Mutations at the interface of a nanobody designed against RecO

The target was RecO, a DNA repair protein from Bacillota, possibly represented here by a single domain.

Target sequence: MQTADVKVKAVVTRAVPYNESDMIVTLVGVDRGVLTATAKGCLKPRAKLRYAAEPMNFGDYVLSGRNGRYVITECSQIESFSKITTDIEKYYAASLVLETLQKGSREANPDLFILALKTLDTLAYGEEEADDTVRDFLLGFLDISGNGLDFAHCNVCKCDIDSNAYFKDADGIVCEHCRGLDGILIDNVTRAYLAKQSNTTHPLKIKSNILLADFVYMTTGVRISTHYFTEQL

The binder was a 116-residue nanobody, numbered sequentially rather than by an antibody convention.

Starting sequence: EVQLVESGGGLVQAGGSLRLFCAASGFTEEDAFSAWLRQAPGKRREWVALIGMMGTAFYADSVKDRFTISRDNAKNTVSLQMNSLKPEDTAIYFCARYDDAGSLLWGQGTQVTVSS

Predicted starting complex, target first:
């Protein structure tokens, strides 16, 4: 029986110990979606593959095997994003990105992959606060999934919204006058923050991003459950 | 207003070279993560090259070693040098970056046609 090499440009989204020297690695490939592979011996000192199992590692991977039973044979690192690990808030934000990338890439999803790379690049090297980067990522994910939301304008009457807004399943974001009988309330502080029209406090940014994650779940089925949402600040 | 405008496309024979340019205006960051993508007739849009904030370049395997993405922050432009062009490189080429709302903003595209 002949195994074929799989070459994939991928990000590590998760890695867990398998035994004293190995890791089971979850990769998301830009053209292949989610793959699981073993990094044999990667925990040994001076291991050739030691960086290949690090979450956030982006590189060219060569896998050996078939039908989802892969071993990593080569990794050529392109970007580690390791600077993120020196800032706890950025680390939690990156964990959200990796979870979303993994859960959103059951099949190949190049648009989400590129958004994830952009977001990790911003977390590592940009000056934006982690919360604002998470907001932008979740808005971007909604957009690439065909569920984009505009918090500045009513989707019904097209007016500028400068007060509370409402989410309605069939209509998206609507103003108070167009809400009708119901809708999920989005208070004006949250609306303005999500519209990028104002800044706010860290707790309110977290609340706003929880709301975005709820919209992600309702529209895509992707449930995000990282420590980012559960940390006290 | 944010805008991206591509230029530099045209007709070229196989083995030739072209340089594409993307002019950005209205963006607050000049060194933002940027991309070149392409769409051939009858095919899905595919990524070609990416450039990160620190200048790290990422290439699709089909163009690696033939194409070079670069950025000129003084001119607020991103360019794509395309060498050793092949007929399969024929496509409309788009530059892209994420806007403030997290949506991928595109230019109108520039046609590249490589004749055999």
């Amino acid at each position: 029986m002949q195994t074929a090499d799989v070459k994939v440009k991928a990000v590590v989204t998760r890695a867990v110990p398998y035994n004293e020297s190995d890791m089971i690695v979850t990769l998301v490939g830009v053209d292949r979606g989610v793959l699981t592979a073993t990094a044999k011996g990667c925990l040994k000192p001076r291991a050739k593959l030691r960086y290949a199992a690090e979450p956030m590692n982006f590189g060219d991977y060569v896998l050996s095997g078939r039908n989802g039973r892969y071993v990593i044979t080569e990794c050529s690192q392109i970007e580690s994003f390791s600077k993120i690990t020196t800032d706890i808030e950025k680390y939690y934000a990156a964990s959200l990105v990796l979870e979303t990338l993994q859960k959103g890439s059951r099949e190949a999803n190049p648009d989400l992959f590129i958004l994830a790379l952009k977001t990790l690049d911003t977390l590592a090297y940009g000056e934006e606060e982690a919360d604002d980067t998470v907001r932008d990522f979740l808005l971007g994910f909604l957009d690439i999934s065909g569920n984009g939301l505009d918090f500045a304008h009513c989707n019904v009457c097209k007016c500028d919204i400068d007060s509370n807004a409402y989410f309605k399943d069939a209509d998206g974001i609507v103003c108070e006058h167009c809400r009708g009988l119901d809708g999920i309330l989005i208070d004006n502080v949250t609306r303005a923050y999500l519209a990028k029209q104002s800044n706010t406090t860290h707790p309110l940014k977290i609340k706003s991003n929880i709301l975005l994650a709820d919209f992600v779940y309702m529209t895509t089925g992707v449930r995000i459950s990282t420590h980012y949402f559960t940390e006290q600040l | 207003e944010v805008q991206l405008v591509e230029s530099g496309g045209g007709l070229v024979q196989a083995g030739g070279s072209l340089r594409l340019f993307c002019a950005a205006s209205g963006f607050t960051e000049e060194d933002a993560f940027s991309a070149w993508l392409r769409q051939a007739p009858g095919k899905r849009r595919e990524w070609v090259a990416l450039i990160g904030m620190m200048g790290t370049a990422f290439y699709a395997d089909s163009v690696k070693d033939r194409f070079t993405i670069s950025r000129d922050n003084a001119k607020n432009t991103v360019s794509l040098q395309m060498n050793s062009l092949k007929p399969e490189d024929t496509a409309i080429y788009f530059c892209a970056r994420y806007d403030d709302a997290g949506s991928l903003l595109w230019g109108q595209g520039t046609q590249v046609t490589v004749s055999s």

The site centred on a target helix bearing hydrophobic I114, L115 and L117, charged K118 and D121, and aromatic Y125. Beside it lay strands carrying K9, F58 and I78. All structures and binding changes described here were computed, and none was measured.

1. The starting design, as first lead, received M to V at position 54 and F to L at position 58. The variant was predicted to be a far weaker binder. In CDR2, M54 had rested on target Y125, and binder F58 on target F58, I78 and L117. No reliable pose emerged to explain the loss, and the pair was discarded.

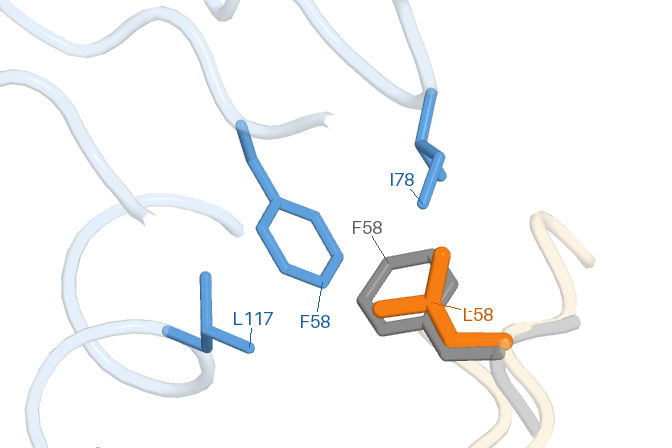
F to L at position 58 near target F58, I78 and L117, with the old side chain gray, the new one orange and target residues blue. Throughout, dashed lines are the polar contacts of just the one model drawn; a bond that most other predictions lack is treated as absent in the text.

2. For F to Y at position 33 with M to D at position 53, the forecast was much worse binding. F33, in CDR1, had lain across target L117, K118 and D121, while M53 contacted D121, Y125 and G126. The complex could not be modelled with confidence, although an aspartate beside acidic D121 might well have been repelled. Neither mutation was kept.

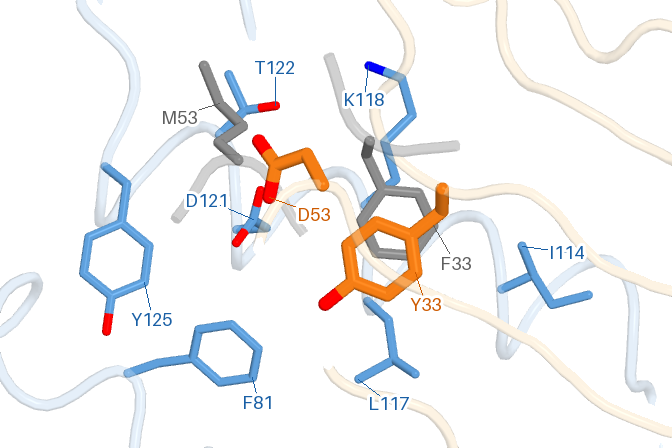
F to Y at position 33 and M to D at position 53 near target L117, K118, D121 and Y125.

3. With G to F at position 52 and F to S at position 58, the model suggested stronger binding. G52 had only grazed target D121, whereas the new ring met target F58, E79, F81, L117 and D121. S58 still contacted target F58 and I78, and binder F33 replaced L50 against target I114. The ring plausibly filled vacant, partly hydrophobic space. This variant became the current lead.

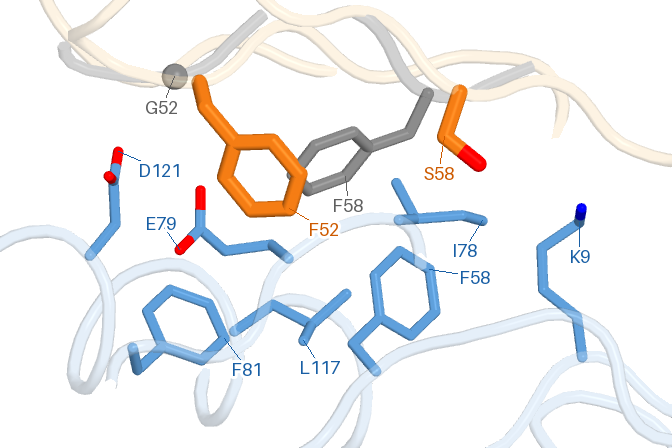
G to F at position 52 and F to S at position 58 near target F58, I78, F81 and L117.

4. Introducing M to L at position 53 and Y to N at position 59 gave a weaker predicted binder than the current lead. Both backbone hydrogen bonds, to target D121 and K9 respectively, survived. However, L53 lost packing against D121 and G126, and binder E46 approached the like-charged target D31. Either effect may have contributed, and the lead stood.

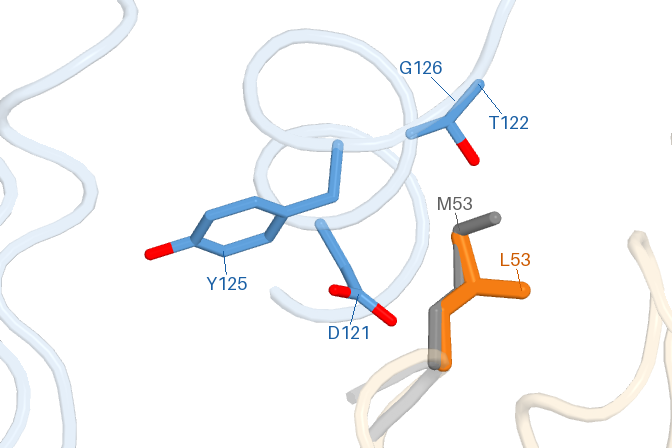
M to L at position 53 near target D121, Y125 and G126.

5. The expectation for F to P at position 33 with G to Y at position 102 was far poorer binding. Proline removed a ring contacting target I114, L117, K118 and D121, while tyrosine added bulk in CDR3 where glycine had skimmed K118, D136 and K196. Lost packing or crowding was conceivable, but no dependable pose was obtained. Both were dropped.

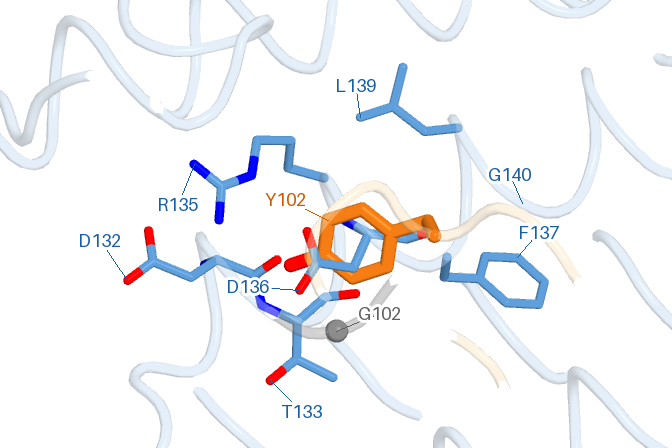
G to Y at position 102, laid onto the earlier design's pose, near target R135, D136 and L139.

6. A variant with M to R at position 54 and S to A at position 103 appeared, in the model, to bind about as strongly as the current lead. R54 stayed against target Y125, adding a hydrogen bond to it and a salt bridge to E79. A103 lost serine's hydrogen bond to target K196. Gain and loss may have cancelled, and the lead was retained.

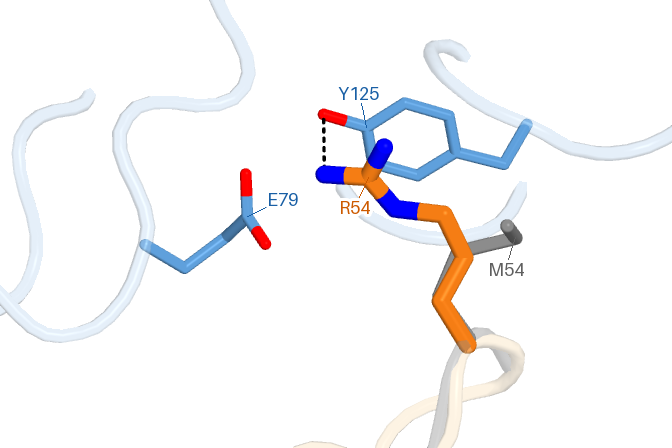
M to R at position 54 near target E79 and Y125.

7. Combining F to I at position 33 with F to L at position 52 produced a much weaker predicted binder. I33 held target L117 and K118 but lost I114 and D121. L52 only brushed E79 and D121, and binder M53 also lost packing. The smaller side chains apparently left the centre of the interface underfilled, and both were rejected.

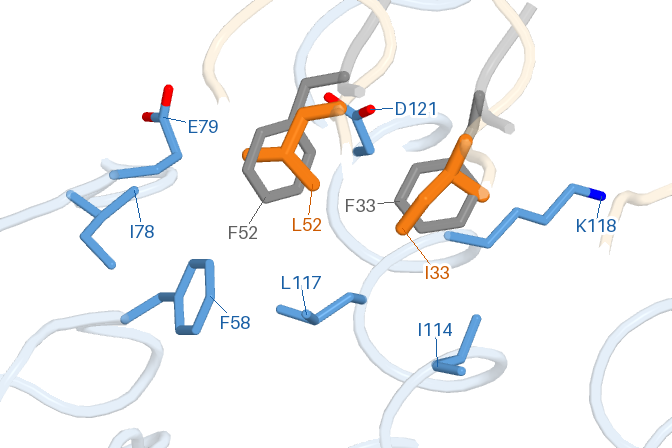
F to I at position 33 and F to L at position 52 near target F58, I114, L117 and D121.

8. For M to R at position 54 with A to E at position 101, the outlook was better binding. R54 again engaged target E79 and Y125, while E101 merely preserved a backbone hydrogen bond to K196. The contacts did not settle whether glutamate helped, perhaps through attraction to that lysine, or whether retaining S103 let the arginine's benefit show. Both mutations entered the current lead.

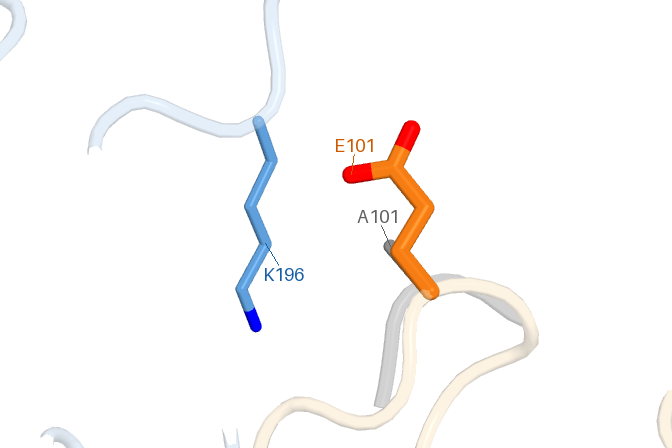
A to E at position 101 near target K196.

9. The variant carrying F to L at position 33 and L to I at position 50 was expected to bind less strongly than the current lead. Position 50 remained marginal to target I114 and L117. L33, like I33, lost I114 and D121, and binder F52 and M53 each shed a contact. This suggested that the site favored phenylalanine's broad ring, and the lead was unchanged.

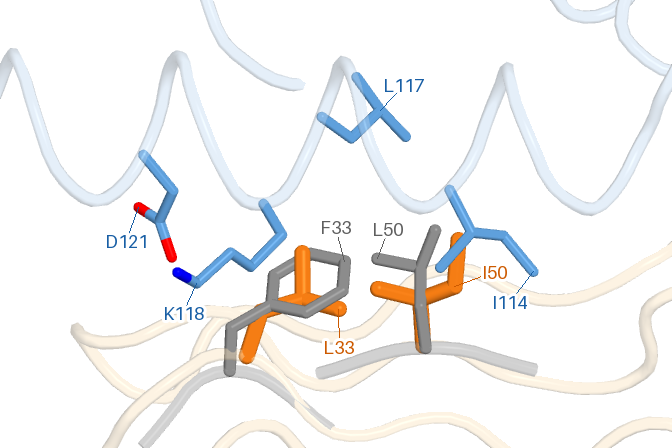
F to L at position 33 and L to I at position 50 near target I114, L117, K118 and D121.

10. For Y to D at position 98 with S to A at position 103, both in CDR3, the prediction was far better binding. Y98 had leaned on target L115 and K118; D98 left L115 and formed a salt bridge with K118. A103 gave up the hydrogen bond to K196. Elsewhere, the backbone of binder G102 bonded to K118, L104 reached I114, and framework R45 met D111, although M53 left Y125. Removing the bulky tyrosine may have let the loop settle against the helix. This variant became the current lead.

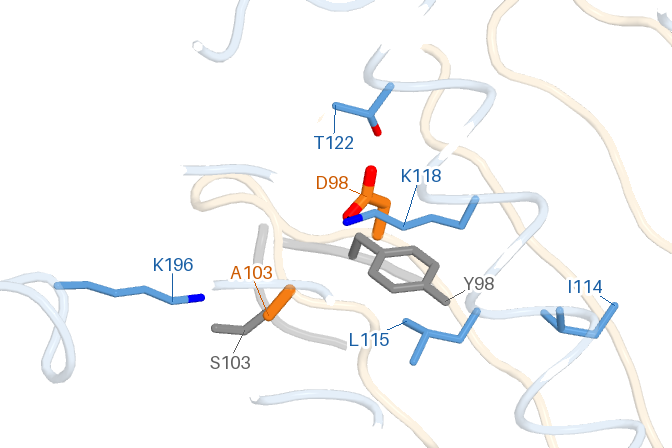
Y to D at position 98 and S to A at position 103 near target L115, K118 and K196.

11. With Y to M at position 59 and E to L at position 101, modelled binding seemed about equal to that of the current lead. The respective hydrogen bonds to target K9 and K196 came from the backbone and persisted, suggesting that neither side chain was essential. The lead remained.

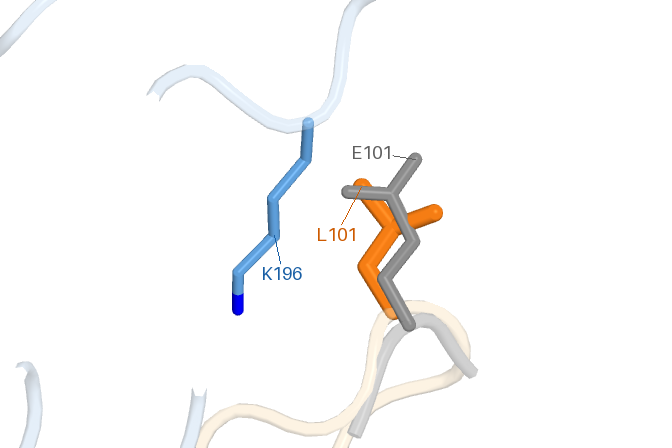
E to L at position 101 near target K196.

12. Pairing F to L at position 52 with T to I at position 56 left predicted binding neither stronger nor weaker. L52 lost target F58 and F81, but binder L50 moved against target F58 and L117, perhaps compensating. I56 stayed peripheral, near I78 and E79. This tolerance implicated position 33 in step 7, although the backgrounds differed. Neither mutation was adopted.

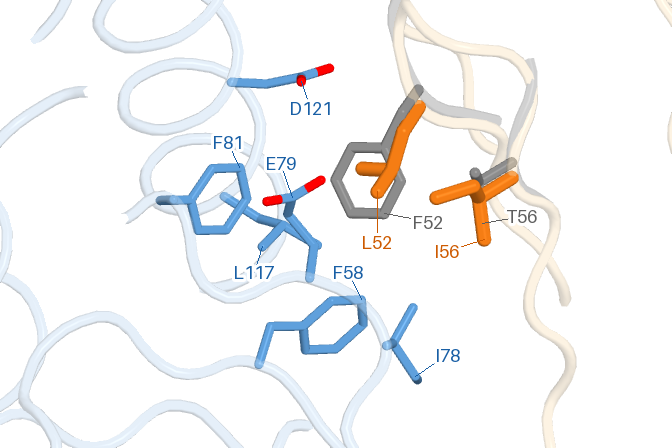
F to L at position 52 and T to I at position 56 near target F58, I78, F81 and L117.

13. For M to I at position 53 with L to I at position 104, little change in binding was forecast. I53 kept its backbone bond and packing with target D121 but lost G126. I104 held L115 and exchanged I114 for K118, while binder L37 picked up I114. Hydrophobic coverage was apparently preserved, and the lead stood.

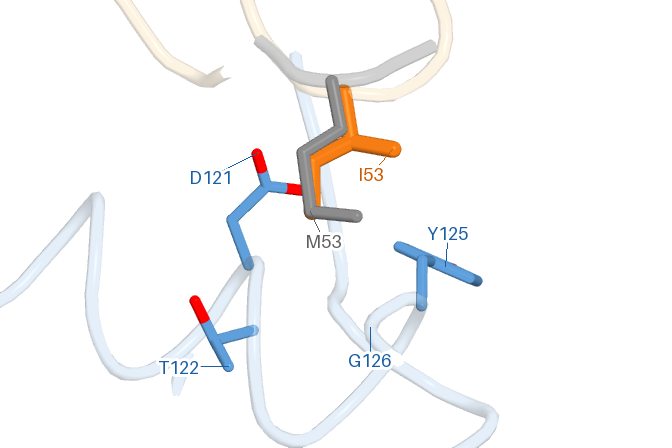
M to I at position 53 near target D121, Y125 and G126.

14. After Y to T at position 59 and D to S at position 98, computed binding appeared to match that of the current lead. T59 retained the backbone bond to target K9, whereas S98 lost the salt bridge and scarcely reached K118. Small size at position 98 may therefore have mattered more than charge. Neither mutation was carried forward.

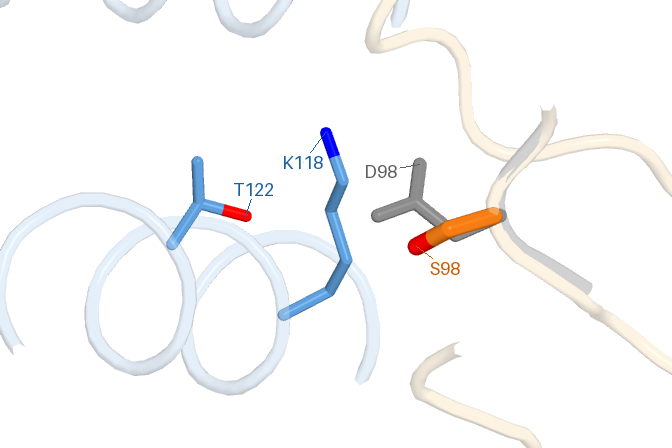
D to S at position 98 near target K118 and T122.

The best design came from step 10 and carried the mutations of steps 3, 8 and 10. It had a confidently modelled interface and was predicted to bind far better than the starting design.

Final sequence: EVQLVESGGGLVQAGGSLRLFCAASGFTEEDAFSAWLRQAPGKRREWVALIFMRGTASYADSVKDRFTISRDNAKNTVSLQMNSLKPEDTAIYFCARDDDEGALLWGQGTQVTVSS

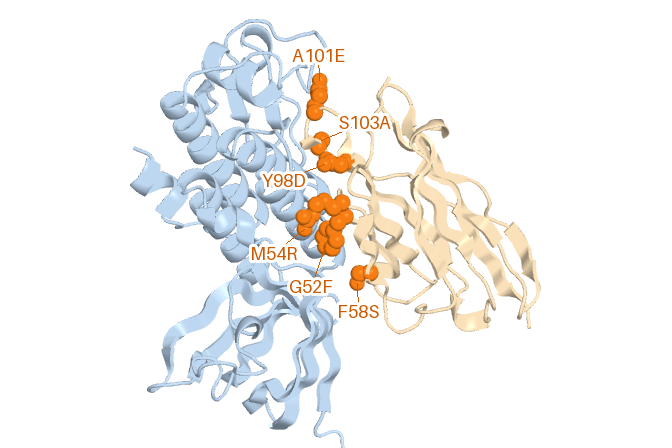
The final complex, with the target pale blue, the binder pale orange and side chains differing from the start as orange spheres.

Overall, the predictions favored phenylalanine at binder position 33, spanning target I114, L117, K118 and D121. They also favored a large hydrophobic residue at 52 alongside serine at 58, arginine at 54 facing target E79 and Y125, and a small polar residue at 98 near target K118, tested alongside alanine at 103. Binder positions 53, 59 and 101 bonded through the backbone and accepted some substitution, while 104 accommodated leucine or isoleucine against target L115. In the framework, W47 covered target V30 and I114, and R45 and D61 paired with target D111 and K9, though none was varied. The clearest change to avoid was replacing F33, since every such variant fared worse in the predictions, albeit always with a second mutation. More tentatively, they argued against an acidic residue at 53 and bulk at 98 or 102.